# Nanobody contacts on the loops of a methyltransferase domain

A site built mostly of loops asks a binder to cover nonpolar side chains while also satisfying exposed backbone groups that would otherwise hydrogen-bond to water. Here a nanobody faces that problem on a methyltransferase type 12 domain-containing protein from Xanthomonadales. Every structure and binding effect described is a computational prediction, not a measurement.

Target sequence: MWRPSERWYFRVGRSALRLVRVAEQVSGLERISSVLDLPCGHGRVSRHLRAAYPDAALYFCDINTGGADFCAQAFRGQAIHSKPELTEVDLPQVDLIWVGSLFTHVDIDRTRRWLHYLCERLNPGGVLVATVHGPWSQRMHEAHYPMIDPDTWQRILASYQTTGYGYAPYPGGAIGDYGISLSTSETIIGLVRGIPGVRLAGYLERGWADNHDVVMIAKEDRDRPWTPDFPV

Starting nanobody: EVQLVESGGGLVQAGGSLRLSCAASGFTVSKYYMGWYRQAPGKQRVVVASINKEGKTSYPDSVKGRFTISRDNAKNTVYLQMNSLKPEDTAVYYCAKVDMEDYELRHHWGQGTQVTVSS

Co-folded model of the target and the binder:
């Protein structure tokens, strides 16, 4: 009855929930009242978000409009139909953003631009959780990835090794403008440092389902600045 | 049920040509990314030609200029024209439908057809 992809599906969702709970603890918020799932697909993470936040406003964003609409109906939220350029999508302000397996498929310029944009969509004290391909993903891709020919893979590796970010599109525009990226923690952290009004709240190697690296970015709350209360 | 049946493989002399066919059922080939892949003994299966929904094609450098992917939407069939064949092109050739499901690429493979290029 249970297929291998179904076991992976549940493991992916449970792993995302654990990460979201860590993100809540390192955020500036005592309560999460709104959540954006991007890209939501057909709800492998969305179902866990609804269970964790039964009363929160949930938003399900995807370029696959069928997936976003399904999630909105199934998990009682709002669908947002994405675009190839995410900065053209009118996203709500929310407390928590989950970004699973998006930056794994885009170049560094889109990663920089979209991380910045998504951080702007955080409420003060909110948190962004994003996944990326780190060194473990490199090893998995070297084992078997038929979509990427050996010469293209070597170009990805060369850029990754020299700059900390490697990318190539899938051949022939197979999945829109997506492809495969690899990034170092140093590069991702450097991108975060370039975003005003946020702090790096965490970086977890292999944090999502023992595969993707995970970066957590917390938005400062200017109305509740941090003040040490240690006695003198 | 998605099914892909490759045909047209065989033995050919170096410098020769072959045309592979991939008859598809259970889906419309023009609505999906389609590709030809090959696997030599002891090697990974790798892409050698692709065609997307809009008809854009792509080839790795190792076969560019020698291989051509095409499709016939009326017959729901994808083709691979292989010219100037070399002994290193010897492999089992697979047709695949590719889509992204829950942000994972999913290949639906045919059974494969053997191509052998003799020197």
């Amino acid at each position: 009855m249970w297929r291998p992809s179904e076991r992976w599906y549940f493991r992916v969702g449970r792993s995302a929930l654990r990460l979201v709970r860590v993100a809540e603890q390192v955020s500036g918020l005592e309560r999460i009242s709104s959540v954006l799932d991007l890209p939501c697909g057909h709800g492998r993470v969305s179902r866990h978000l609804r269970a964790a936040y039964p009363d929160a406003a949930l938003y399900f964003c995807d370029i696959n409009t069928g997936g976003a609409d399904f999630c909105a109906q199934a998990f009682r939220g709002q669908a947002i139909h994405s675009k190839p350029e995410l900065t053209e999508v009118d996203l709500p302000q929310v407390d928590l953003i989950w970004v699973g397996s998006l930056f794994t498929h885009v170049d560094i310029d889109r990663t920089r631009r979209w991380l910045h944009y998504l951080c702007e969509r955080l409420n003060p004290g909110g948190v962004l959780v994003a996944t990326v391909h780190g060194p473990w993903s490199q090893r998995m891709h070297e084992a078997h990835y038929p979509m990427i020919d050996p010469d293209t893979w070597q170009r990805i590796l060369a850029s990754y090794q020299t700059t900390g970010y490697g990318y190539a599109p899938y051949p022939g525009g197979a999945i829109g403008d997506y492809g495969i990226s690899l990034s170092t923690s140093e590069t991702i952290i450097g991108l975060v440092r370039g975003i005003p009004g946020v702090r790096l709240a965490g970086y977890l190697e292999r944090g999502w389902a023992d595969n993707h690296d995970v970066v957590m970015i917390a938005k400062e709350d200017r109305d509740r600045p941090w003040t040490p209360d240690f006695p003198v | 049920e998605v099914q892909l049946v490759e045909s047209g493989g065989g033995l050919v002399q170096a410098g020769g040509s072959l045309r592979l066919s991939c008859a598809a059922s259970g889906f419309t080939v023009s609505k999906y990314y389609m590709g030809w892949y090959r696997q030599a003994p002891g090697k990974q299966r790798v892409v050698v030609a692709s065609i997307n929904k809009e008809g854009k094609t792509s080839y790795p450098d190792s076969v560019k200029g020698r291989f051509t992917i095409s499709r016939d939407n009326a017959k729901n069939t994808v083709y691979l024209q292989m010219n100037s064949l070399k002994p290193e092109d010897t492999a089992v050739y697979y047709c695949a439908k590719v889509d992204m499901e829950d942000y994972e690429l999913r290949h639906h493979w045919g059974q494969g057809t053997q191509v052998t290029v003799s020197s």

Numbering is sequential along each chain and follows no antibody scheme. Residues belong to the binder unless marked as the target's.

## CDR contacts around target Pro171 and Arg44

The first mutant is Tyr33Arg+Ser58Thr+Met100Leu. Tyr33, in CDR1, lies against target Met147, Pro171 and Ala174 and hydrogen-bonds to that proline's backbone. Ser58, in CDR2, touches the same proline, and Met100, in CDR3, meets target Ile175. The predicted affinity trails that of the starting design by far. No reliable pose emerges, and the three effects cannot be separated.

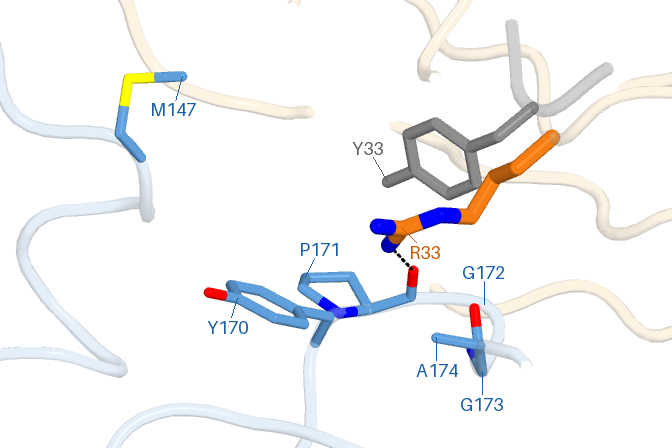
Tyr33Arg beside target Met147, Pro171 and Ala174, with the old side chain gray, the new one orange and target residues blue. Here and below, any dashes link polar atoms that lie close in one sampled model; some don't hold up in repeat predictions, and the text doesn't count them.

Glu104Tyr replaces a CDR3 carboxylate that hydrogen-bonds to target Trp8 and forms a salt bridge with target Arg44. Introduced into this binder, it is a large setback for predicted binding, leaving no dependable pose. Either the lost charge pairing or the ring's bulk could be responsible.

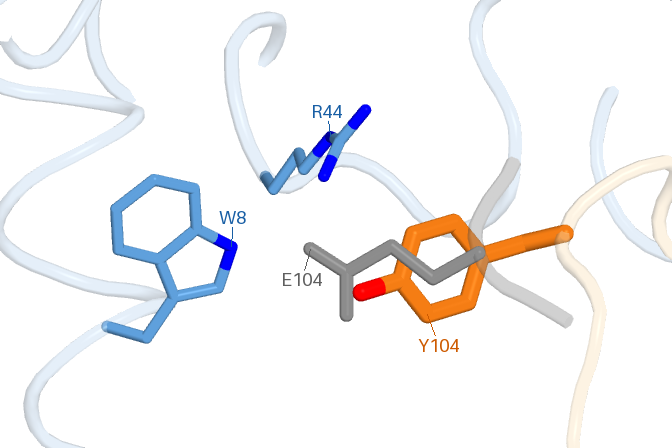
Glu104Tyr, laid onto the earlier pose, near target Trp8 and Arg44.

Ser50Leu+Val98Leu enlarges CDR2's Ser50, which only grazes target Pro171 and Gly172, and CDR3's Val98, which has no consistent target contact. In the prediction, the pair seems to hurt binding badly. The binder finds no settled position, perhaps because one or both sites lack room for leucine.

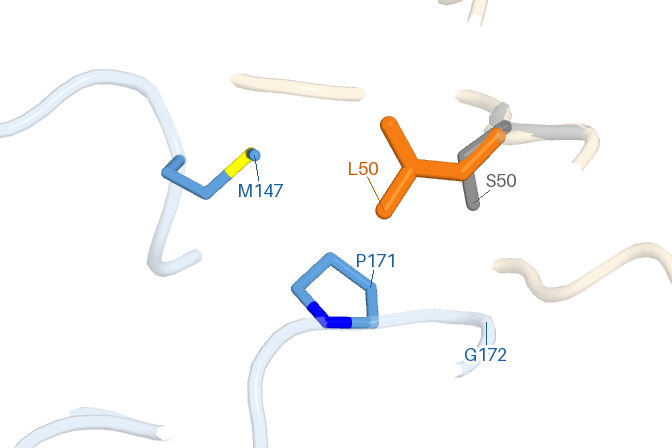
Ser50Leu, laid onto the earlier pose, near target Met147, Pro171 and Gly172.

Ser58Asn+Met100Leu+Leu105Phe alters the contacts with target Pro171 and Ile175, along with a CDR3 leucine nestled among target Tyr145, Met147, Tyr170 and Ile175. After these mutations, the binder is expected to hold on far more loosely than the starting design. Phenylalanine might crowd that cluster, but there is no trustworthy pose to show it.

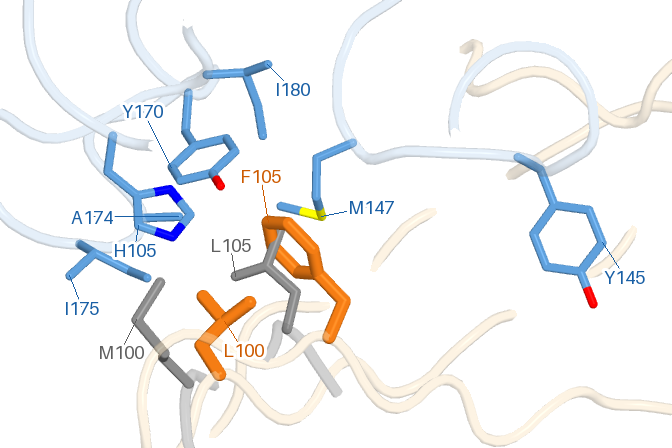
Leu105Phe and Met100Leu among target Tyr145, Met147, Tyr170 and Ile175.

Tyr33Ala+Met100Val+Asp102His shortens the side chains facing target Pro171 and Ile175. It also replaces CDR3's Asp102, which rests against target Arg44, hydrogen-bonds to it through its own backbone, and bonds to the backbone of target His42. The computed affinity falls far short of the starting design's. Without a credible pose, lost packing and lost charge both remain possible causes.

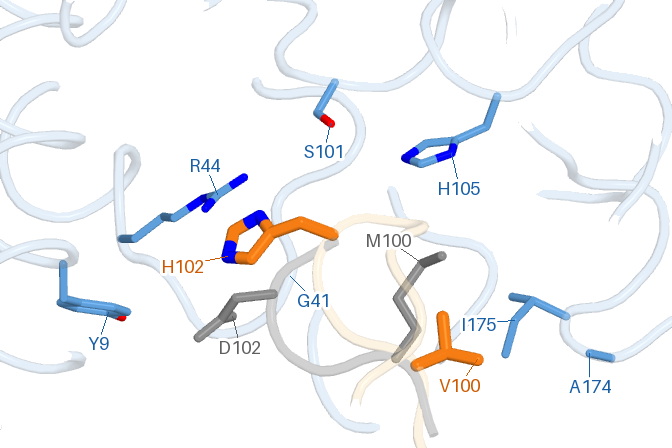
Asp102His and Met100Val, laid onto the earlier pose, near target Arg44, His105 and Ile175.

Ser50Lys+Asp102Ile changes the serine skirting target Pro171 and the aspartate beside target Arg44. The combination is a major setback for modelled binding and yields no well-defined complex. Isoleucine cannot complement arginine's charge, and lysine may be too long for its site.

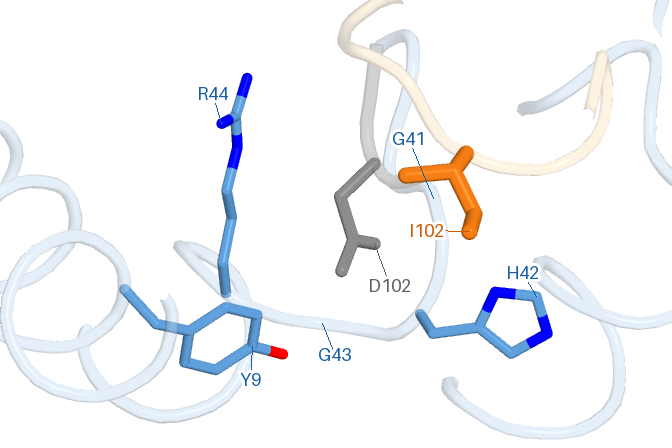
Asp102Ile, laid onto the earlier pose, near target His42 and Arg44.

## CDR3 around target Ile175

Met100Phe changes only the residue resting on target Ile175. It seems to help predicted binding and is carried forward as the best design so far. Phe100 keeps that contact and adds target His105 and Tyr178, suggesting that a broad, rigid ring covers this aromatic patch better than a flexible chain.

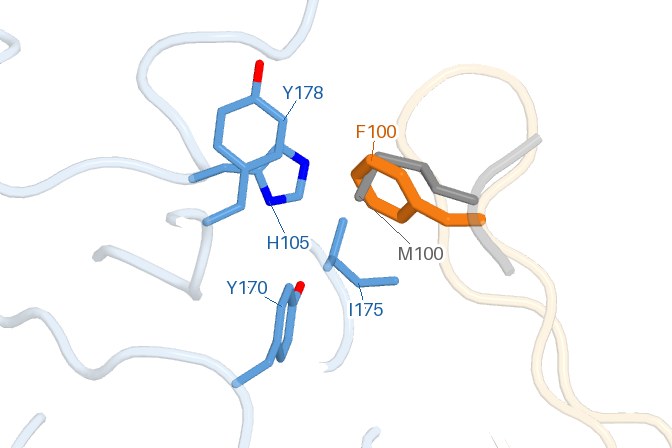
Met100Phe among target His105, Tyr170, Ile175 and Tyr178.

Phe100Pro+Asp102Leu+Arg106Asn replaces that ring, the aspartate against target Arg44, and an arginine that just brushes target Ser5. The binder is predicted to hold on much more loosely than the best design so far. Its placement is uncertain, though proline could both forfeit the aromatic packing and distort CDR3.

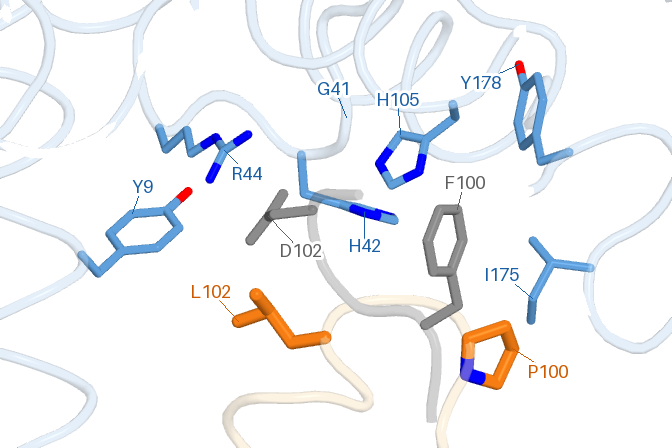
Asp102Leu and Phe100Pro, laid onto the earlier pose, near target Arg44, His105 and Tyr178.

Phe100Arg+Glu104Thr+His107Leu also exchanges the ring, together with Glu104, now only skimming target Arg44 and Ser101, and His107, which sits against target Pro146. The predicted affinity is far below that of the best design so far. No convincing pose results. A charge in the largely nonpolar patch is one plausible cost, but it is not tested alone.

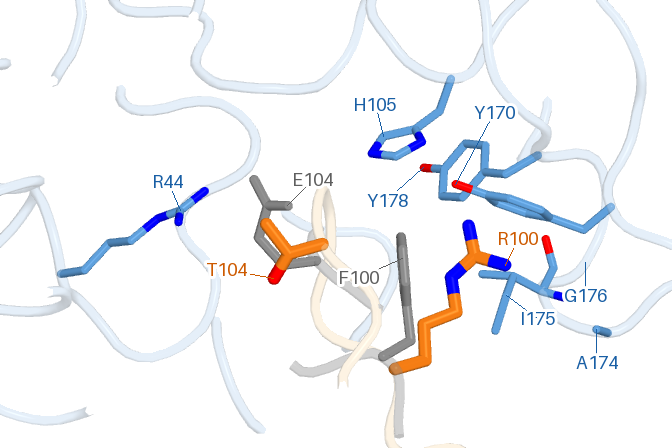
Phe100Arg and Glu104Thr, laid onto the earlier pose, near target Arg44, Ile175 and Tyr178.

## The surface around target Met147 and Ala174

Tyr33Leu+His107Phe replaces the tyrosine that covers target Met147 and Ala174 and bonds to the backbone of target Pro171, plus the histidine on target Pro146. This is a neutral change for predicted binding and is not kept. Leu33 touches target Met147, Ala174 and Ile175, while Phe107 stays on target Pro146. Asn52 gains contact with target Ala174 and a hydrogen bond to the backbone of target Gly173. These gains may offset the loss of the tyrosine's hydrogen bond and of Leu105's contact with target Ile175.

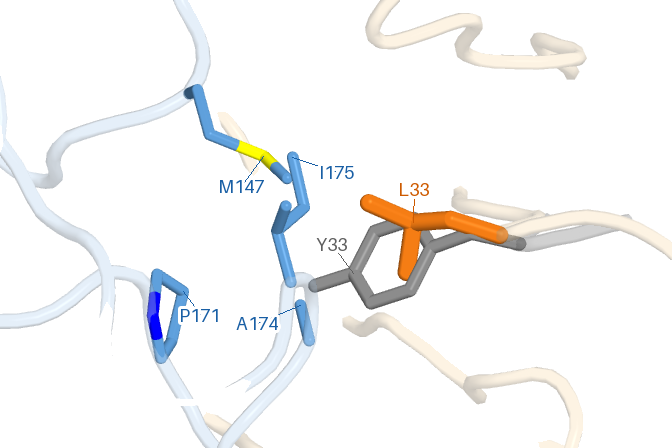
Tyr33Leu beside target Met147, Pro171, Ala174 and Ile175.

Tyr33Ile+Lys56Tyr changes the same tyrosine and a CDR2 lysine lying against target Gly172. Afterwards, the modelled binder holds on more loosely than the best design so far. Ile33 reaches target Ala174 and Ile175 but misses target Met147, which Tyr37 picks up. Tyr56 scarcely meets target Gly172, and Asn52 shifts its hydrogen bond from that glycine to target Gly173 while gaining contact with target Ala174. Weaker engagement of target Gly172 may contribute to the decline.

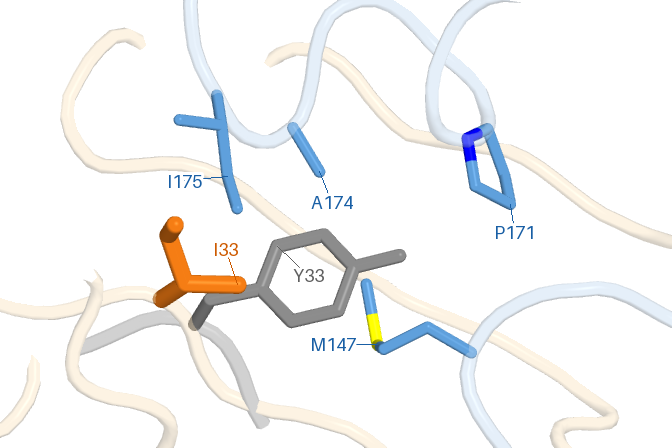
Tyr33Ile beside target Met147, Pro171, Ala174 and Ile175.

Tyr33Ser+His107Phe revisits the tyrosine over target Met147 and Ala174 and the histidine on target Pro146. The pair seems to help computed binding, and both mutations join Phe100 in the best design so far. Ser33 touches target Ala174 and hydrogen-bonds to its backbone, Phe107 spans target Pro146 and Met147, and Asn52 adds a bond to the backbone of target Gly173. Only position 33 distinguishes this mutant from Tyr33Leu+His107Phe, so serine is favored over leucine here, probably because its hydroxyl can pair with the loop backbone.

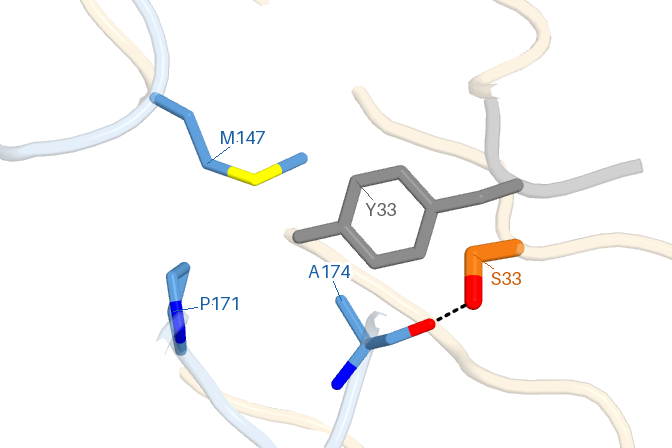
Tyr33Ser beside target Met147, Pro171 and Ala174.

## CDR2 and CDR3 along target Tyr170 to Tyr178

Ser58Lys puts a long, positive side chain where serine touches target Pro171. The predicted affinity trails that of the best design so far by a wide margin, and the binder has no clear placement. Lysine's length or charge probably fits poorly against this stretch of loop.

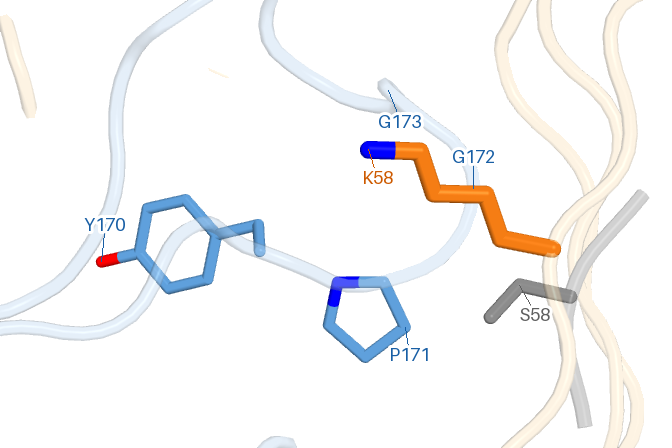
Ser58Lys near target Tyr170, Pro171, Gly172 and Gly173.

Ser58Asp+Phe100Trp+Leu105Val changes the serine on target Pro171, the ring on target His105, Ile175 and Tyr178, and the leucine on target Met147, Tyr170 and Ile175. Together they are an improvement for predicted binding, and all three are kept. Asp58 lies against target Pro171 and Gly172 and hydrogen-bonds to the glycine's backbone, while Ser50 now also meets that proline. Trp100 retains the ring's contacts and adds target Tyr170, and Val105 gives up target Ile175. The smaller valine may make room for tryptophan, although no single mutation can be credited.

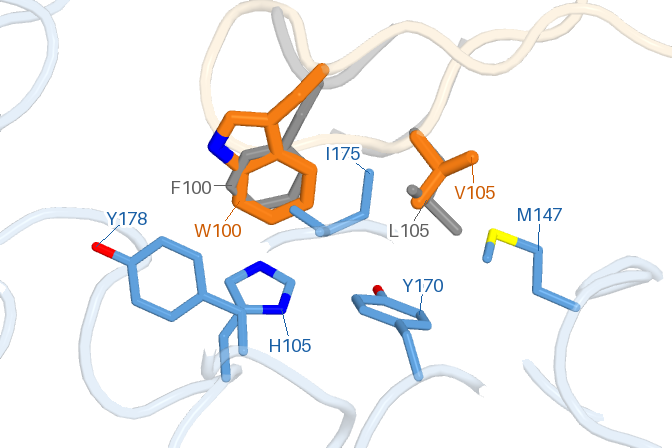
Phe100Trp and Leu105Val among target His105, Met147, Tyr170, Ile175 and Tyr178.

Trp100Val+Val105Leu replaces the tryptophan spanning the aromatic patch and restores leucine where valine touches target Met147 and Tyr170. The binder is then expected to hold on far more loosely than the best design so far. Val100 reaches only target Ile175, whereas Leu105 adds target Tyr145 and Ile175. Since earlier best designs accommodate Leu105, losing the ring is the likelier cause.

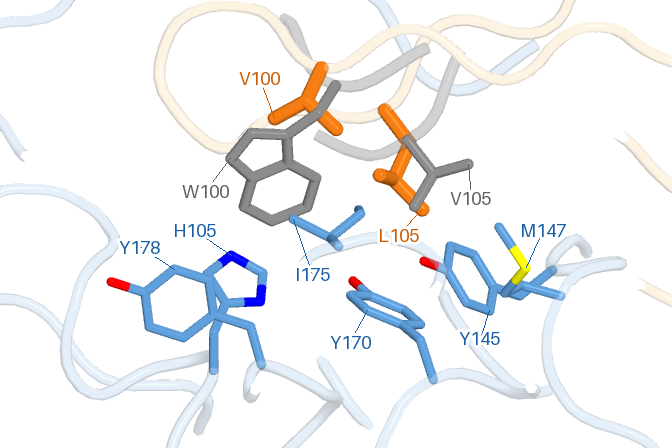
Trp100Val and Val105Leu among target His105, Tyr145, Tyr170, Ile175 and Tyr178.

## The whole interface

The best design overall is Tyr33Ser+Ser58Asp+Met100Trp+Leu105Val+His107Phe. It is predicted to bind far better than the starting nanobody, with a confidently modelled interface.

Final sequence: EVQLVESGGGLVQAGGSLRLSCAASGFTVSKYSMGWYRQAPGKQRVVVASINKEGKTDYPDSVKGRFTISRDNAKNTVYLQMNSLKPEDTAVYYCAKVDWEDYEVRFHWGQGTQVTVSS

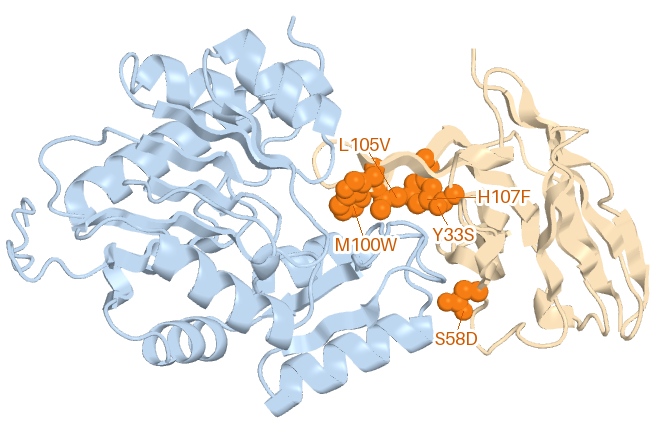
The final complex, with the target pale blue, the binder pale orange and side chains that differ from the start as orange spheres.

The predictions favor a large aromatic residue at position 100, against target His105, Tyr170, Ile175 and Tyr178. Nonpolar side chains complete the cover: Val105 meets target Met147 and Tyr170, while Phe107 and framework residues Tyr37, Val47 and Trp109 surround target Pro146 and Met147. Along target Pro171 to Ala174, the favored design uses short polar side chains (Ser33, Asn52 and Asp58) to hydrogen-bond with the backbone. It also retains Asp102 against target Arg44 and the untested Tyr103, which bonds to target Asp62.

The predictions most clearly disfavor lysine at 58 and tyrosine at 104, each tried alone. With less certainty, because the evidence comes from combined mutations, they also argue against enlarging Ser50, replacing Asp102 or giving up the ring at position 100.